The target is a DUF5678 domain-containing protein from Gloeothece.

Target sequence: MFAHNTDLYNSHEVDEKIRKIAEAAIEKDKLTEEQEEKLKKLYFQYVGEEEYYYGKRQEESFNKNLPILIKQYSGKYVLFEDGKVIDYDLDEDTLLDRVEETDFYQSRNAIYVRQVPQYTL

Starting binder: NLSSSAKEVESFQIYVRIDGKWYRIDFKVFVLDGILYVEITIKLPKSDESITIIVELDNEEAKRVELRKQ

Every structure and binding outcome here came from prediction, and none was measured.

The first trial, with the starting binder as the parent, substituted W to R at position 22 and L to V at position 36. W22 had lain against the target's L96, V99, E100 and R108 through I111, while L36 touched its L31 and Q35. The resulting sequence was predicted to bind about as tightly, and the parent stayed. R22 hydrogen-bonded to the target's Y105 and nearby backbone, perhaps making up for the lost ring, and V36 still reached L31.

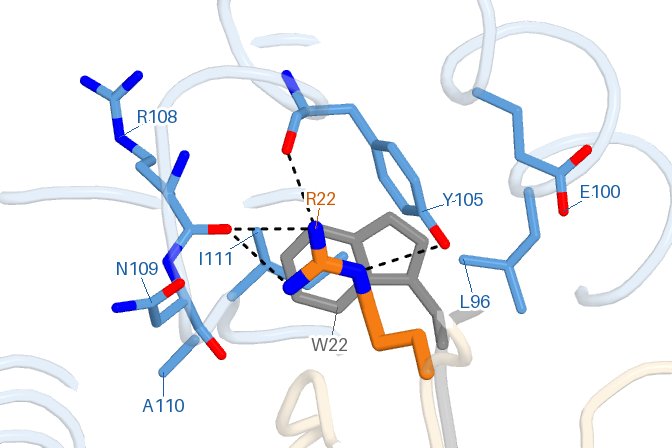
W to R at position 22 near the target's L96, Y105 and I111, with the old side chain gray, the new one orange and target residues blue. In every panel, a dashed line is a polar contact in that particular model; some don't hold up in repeat predictions, and the text doesn't count them.

Trial 2 substituted W to V at position 22, K to S at 46 and L to N at 57. Besides W22's broad patch, this involved K46's salt bridge to the target's D97 and L57's packing against its Q35, K38 and L39. For this binder, the set hindered predicted binding and was dropped. V22 reached only the target's Y105, S46 had no steady partner, and N57 hydrogen-bonded to K38. Unlike arginine, valine offered no hydrogen bonds to offset the lost packing, which may have contributed.

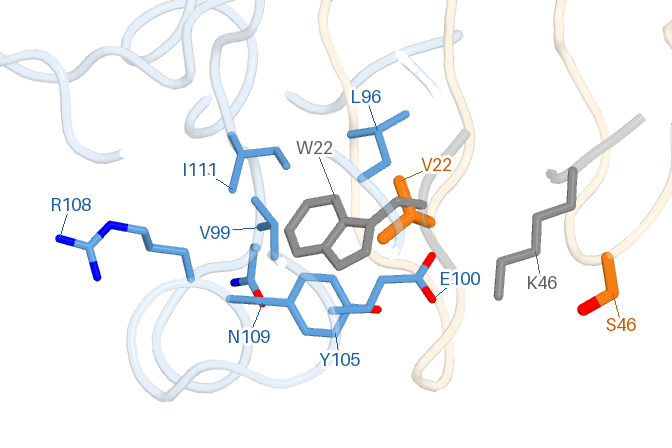
W to V at position 22 and K to S at 46, with the target's L96, E100, Y105 and I111.

Trial 3 substituted F to N at position 27, L to Y at 36 and D to Q at 58. F27 had rested on the target's Y43, Y46 and V47, L36 on its L31 and Q35, and D58 had bonded to its Q35 and K38. Introducing these gave looser modelled binding. Y36 kept the old contacts, but N27 touched only Y43 and Q58 merely grazed K38. Lost aromatic packing and a lost salt bridge were both plausible causes.

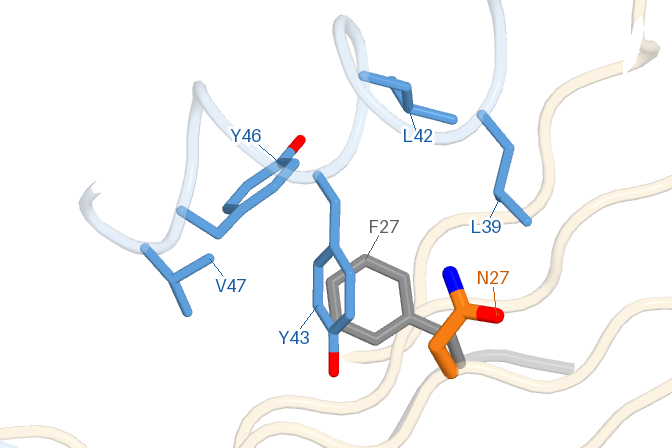
F to N at position 27, with the target's Y43, Y46 and V47.

Trial 4 substituted K to R at position 7, F to Y at 12 and V to A at 29. K7 had paired with the target's D29, F12 had packed against its Y43, G55 and K56, and V29 against its L39. Here the changes lowered predicted binding. R7 kept the salt bridge and Y12 added a hydrogen bond to the backbone of the target's Y52, but A29 hardly reached L39. That thinner hydrophobic contact was one possible cost.

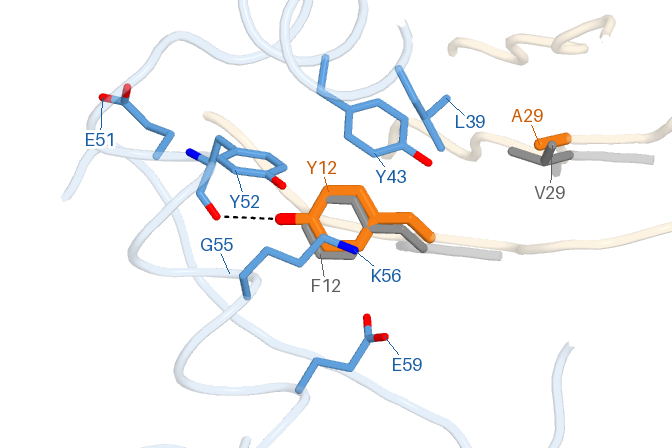
F to Y at position 12 and V to A at 29, with the target's L39, Y43, Y52 and K56.

Trial 5 substituted I to R at position 18, I to V at 40 and R to M at 64. Only I40 had held a steady contact, with the target's Y46. The binder was now predicted to bind more readily, and it became the parent. R18 brushed the target's Y46, V47 and G48, V40 still packed on Y46, and M64 had no steady partner. Elsewhere, the binder's W22 gained the target's Y105 and its V55 gained L42, while D58 traded its K38 salt bridge for a backbone hydrogen bond. These small shifts did not single out a cause.

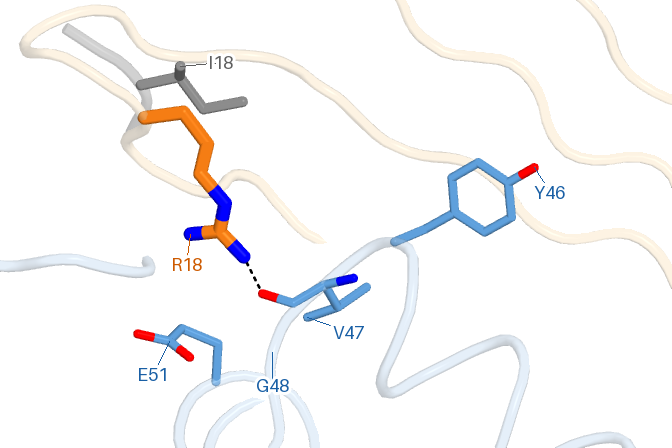
I to R at position 18, with the target's Y46, V47 and G48.

Trial 6 substituted V to N at position 9, S to R at 11 and F to N at 12. V9 had touched the target's D29 and L31, S11 had grazed its E59, and F12 had covered its Y43, G55 and K56. This variant had much lower predicted affinity. N9 barely met D29 and N12 kept only Y43. R11 formed a salt bridge with the target's E36 but sat near its positive K28, and the binder's K7 and E10 lost their salt bridges. Making this stretch of the first strand more polar probably unsettled it.

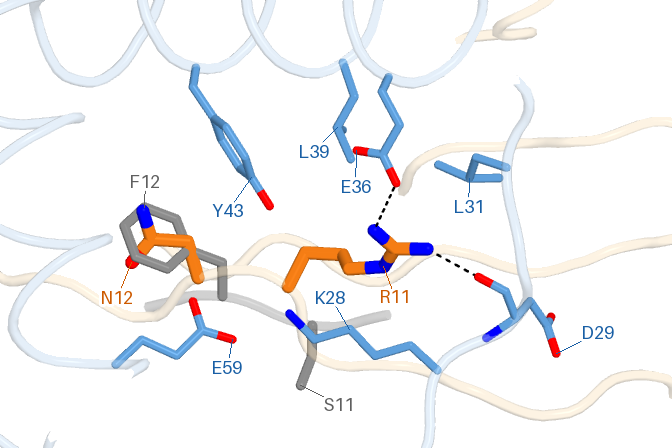
F to N at position 12 and S to R at 11, with the target's K28, E36 and Y43.

Trial 7 substituted R to L at position 18, V to S at 40 and I to T at 53. All had been near the target's Y46, with R18 only brushing it. The sequence containing them was computed to bind more loosely. L18 had no steady contact, S40 still touched Y46, and T53 scarcely did. Small hydroxyl-bearing side chains likely made a poorer bed for the tyrosine ring, though losing the arginine may also have mattered.

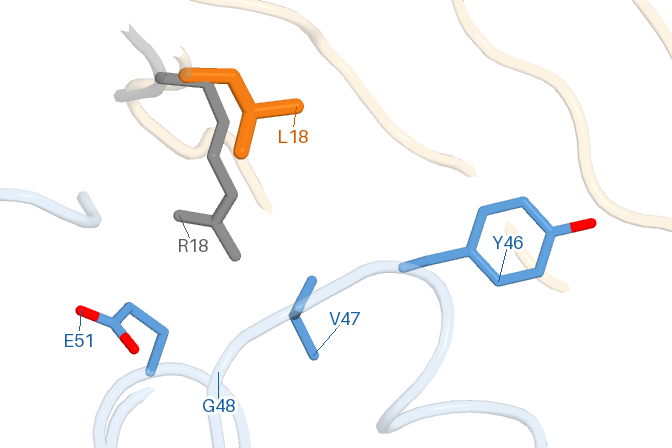
R to L at position 18, with the target's Y46, V47 and G48.

Trial 8 substituted V to M at position 9, F to L at 12 and E to D at 60. V9 and F12 had their earlier contacts, and E60 had packed on the target's K38 and paired with its K41. For this binder, the changes hindered modelled binding. M9 kept valine's partners, L12 exchanged the target's K56 for E59, and D60 lost steady contact. Aspartate may have been too short to reach the lysines, and leucine lacked phenylalanine's flat face.

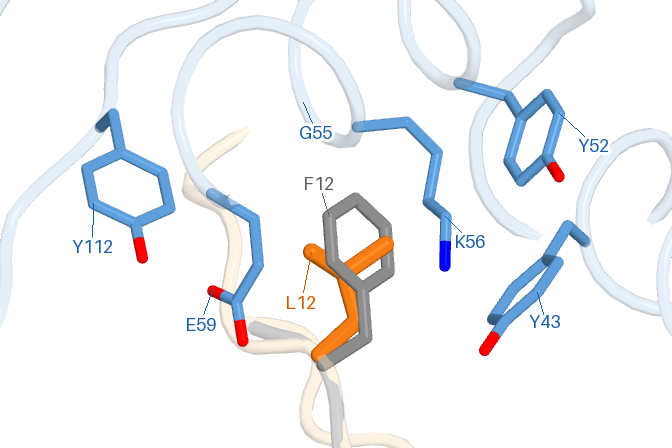
F to L at position 12, with the target's Y43, G55, K56 and E59.

Trial 9 substituted F to Y at position 27 and V to R at 55. F27 had sat among the target's Y43, Y46 and V47, and V55 against its L42. With these introduced, predicted binding was looser. Y27 hydrogen-bonded to the backbone of Y43 but lost Y46, while R55 still touched L42. A hydroxyl and a charge may both have been awkward on this largely hydrophobic helix face.

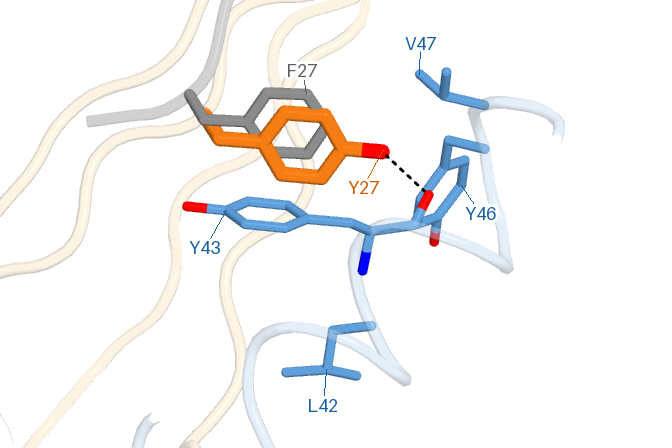
F to Y at position 27, with the target's L42, Y43, Y46 and V47.

Trial 10 substituted K to E at position 7, R to L at 18 and W to R at 22. K7 had paired with the target's D29, R18 had skimmed its Y46 through G48, and W22 had covered its Y105 and R108 through I111. Here the combination lowered computed binding. E7 put a negative charge beside D29, L18 had no steady contact, and R22 formed a salt bridge with the target's E100. Since R22 had been tolerated in trial 1, suspicion fell more on the charge reversal or the loss of R18.

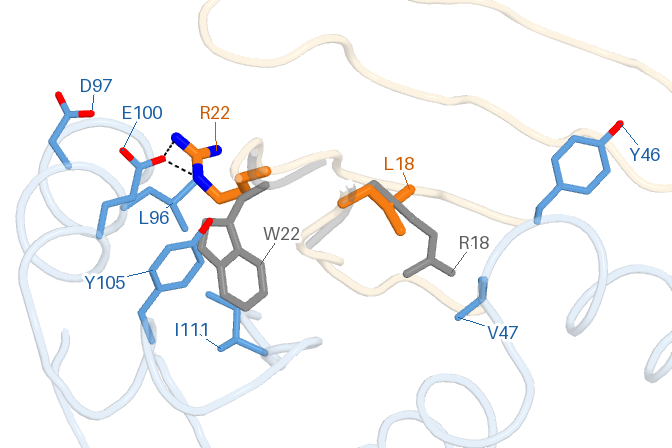
W to R at position 22 and R to L at 18, with the target's Y46, V47, E100 and Y105.

Trial 11 substituted K to A at position 46 and L to E at 57. K46 had paired with the target's D97 and E100, and L57 had packed on its Q35, K38 and L39. The binder was then predicted to bind less readily. A46 had no steady contact, and E57 formed a salt bridge with K38 but left Q35 and L39. The new ion pair apparently did not repay the lost packing and lysine bridges.

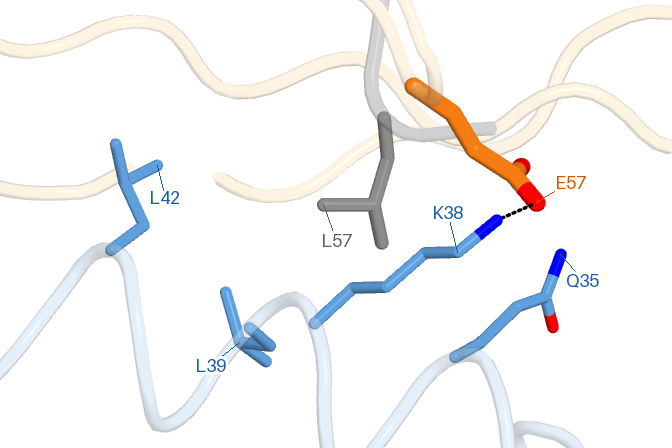
L to E at position 57, with the target's Q35, K38 and L39.

Trial 12 substituted F to H at position 27, V to F at 29 and V to A at 55. The old residues had lined one target helix, F27 at Y43, Y46 and V47, V29 at L39 and V55 at L42. This variant had far lower predicted affinity. No reliable bound arrangement emerged, so there were no new contacts to read. Changing polarity and size together may have spoiled the fit to that helix or the binder's own sheet.

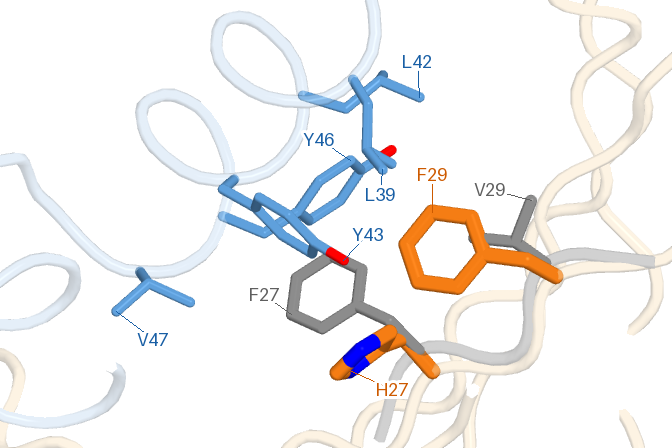
F to H at position 27 and V to F at 29, laid onto the parent's pose, with the target's L39, Y43, Y46 and V47.

Trial 13 substituted V to A at position 9 and I to A at 42. V9 had touched the target's D29 and L31, and I42 its Y46. The sequence containing both was predicted to bind more loosely. Neither alanine held a steady contact, presumably because a methyl group could not span the gap.

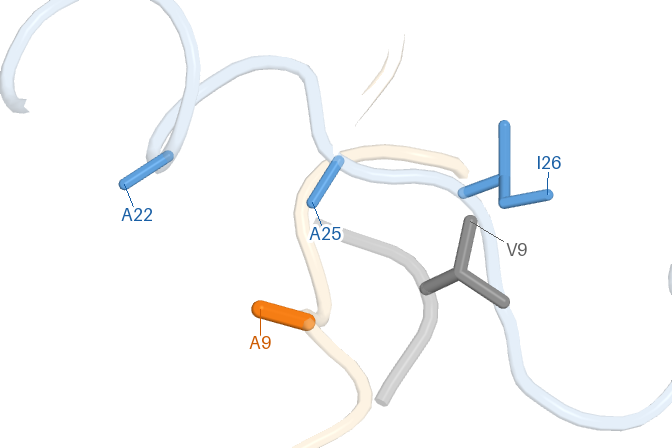
V to A at position 9, with the parent laid onto the new pose and the target's A22, A25 and I26.

Trial 14 substituted V to K at position 9, F to D at 12 and D to Q at 58. V9 had met the target's D29 and L31, F12 its Y43, G55 and K56, and D58 its Q35 and K38. For this binder, the set hindered predicted binding. The pose shifted, K9 found no steady partner, and Q58 lost Q35. D12 bonded to Y43 and K56 but lay near the target's negative E59. Charged side chains seemed poor replacements for the hydrophobic ones.

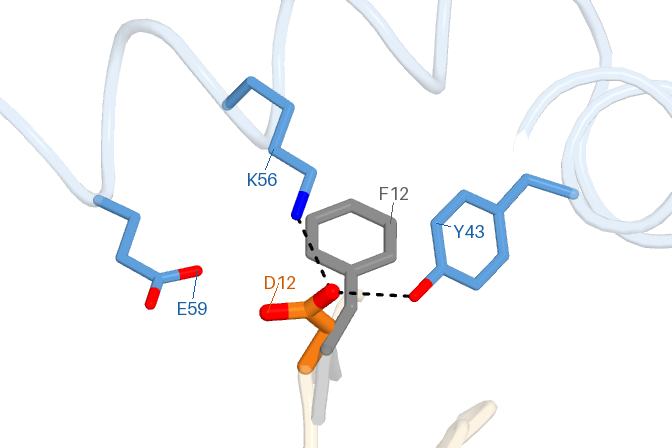
F to D at position 12, with the parent laid onto the new pose and the target's Y43, K56 and E59.

Trial 15 substituted E to K at position 10 and I to V at 14. E10 had touched the target's K28 and bonded to its Y43 and K56, while I14 had packed on its V47 and A110. Introducing the pair gave tighter modelled binding, and this variant became the parent. K10 formed a salt bridge with the target's E36, and V14 packed on V47 and G55. The binder's S11 gained a hydrogen bond to the target's E27 and its F12 reached Y52, although its E8 came near the like-charged E27. The strand may have settled better, but neither substitution was tested alone.

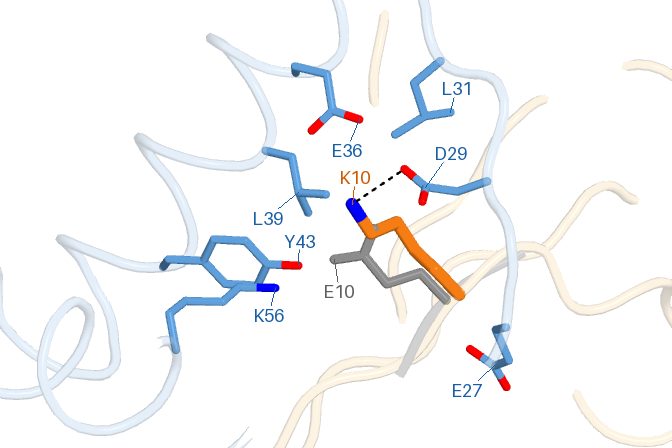
E to K at position 10, with the target's E27, E36, Y43 and K56.

Trial 16 substituted Y to D at position 15 and L to A at 57. Y15 had hydrogen-bonded to the target's E92, packed on its L96, I111 and V113, and paired backbones with I111. L57 had rested on the target's Q35, K38 and L39. Here the changes sharply lowered predicted binding. D15 kept only its contacts with I111, and A57 barely reached K38. Stripping packing from two separate parts of the interface probably explained the large drop.

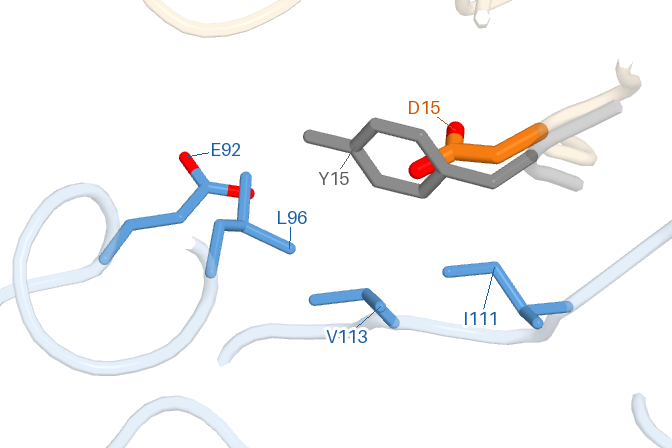
Y to D at position 15, with the target's E92, L96, I111 and V113.

Trial 17 substituted V to H at position 16, I to W at 53 and L to W at 57. V16 had packed on the target's V47 and E51, I53 on its Y46, and L57 on its Q35, K38 and L39. The binder was now expected to bind far less readily. H16 only skimmed V47 and N109, W53 kept Y46, and W57 lay on K38 and L42, leaving Q35 and L39. The rings were perhaps too bulky for sites that had held branched aliphatic side chains.

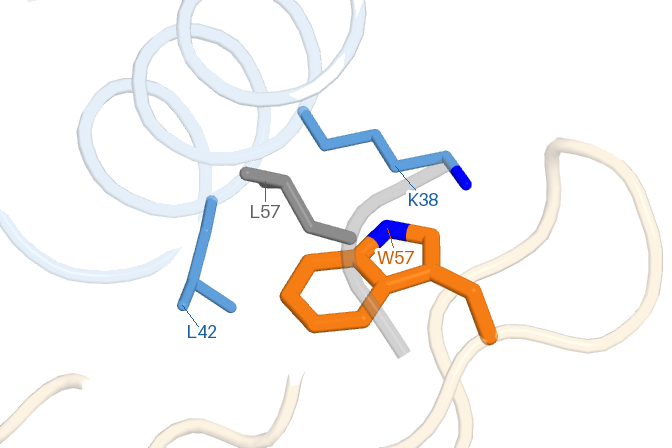
L to W at position 57, with the parent laid onto the new pose and the target's K38 and L42.

The best design came from trial 15, with a confidently modelled interface and better predicted binding than the start. It carried E to K at position 10, I to V at 14, I to R at 18, I to V at 40 and R to M at 64.

Final binder: NLSSSAKEVKSFQVYVRRDGKWYRIDFKVFVLDGILYVEVTIKLPKSDESITIIVELDNEEAKMVELRKQ

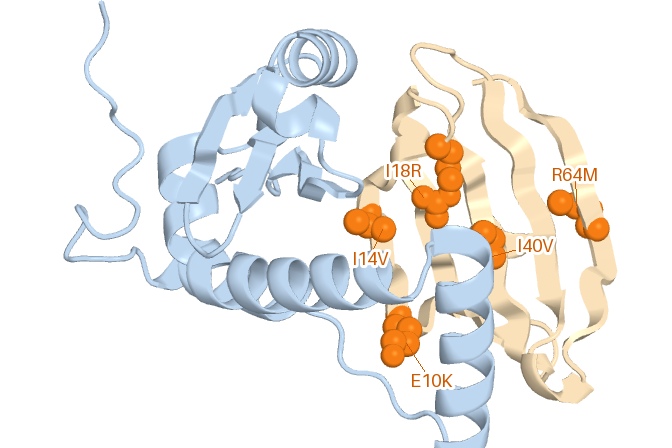
The final complex, with the target pale blue, the binder pale orange and the side chains that differ from the start as orange spheres.

Because substitutions always came in groups, the preferences at individual positions remain inferences. The predictions favored a hydrophobic sheet against the target's L39, L42, Y43, Y46 and V47, with phenylalanine at binder position 27 and valine, isoleucine or leucine at 29, 38, 40, 42, 53, 55 and 57. They also favored valine at 9, 14 and 16, phenylalanine at 12, and tyrosine at 15, where the binder paired with the target's I111 strand. Position 22 appeared to need a large side chain, either tryptophan or, in one setting, arginine.

Around that core, the predictions favored lysine at binder position 10 facing the target's E36, lysine at 46 facing its D97 and E100, arginine at 18, and acids at 58 and 60 near its K38 and K41. They disfavored shrinking the packing residues to alanine, making them polar or charged, crowding the aliphatic sites with rings, and placing an acid beside the target's D29. A new hydrogen bond or salt bridge seldom made up for lost packing in these models.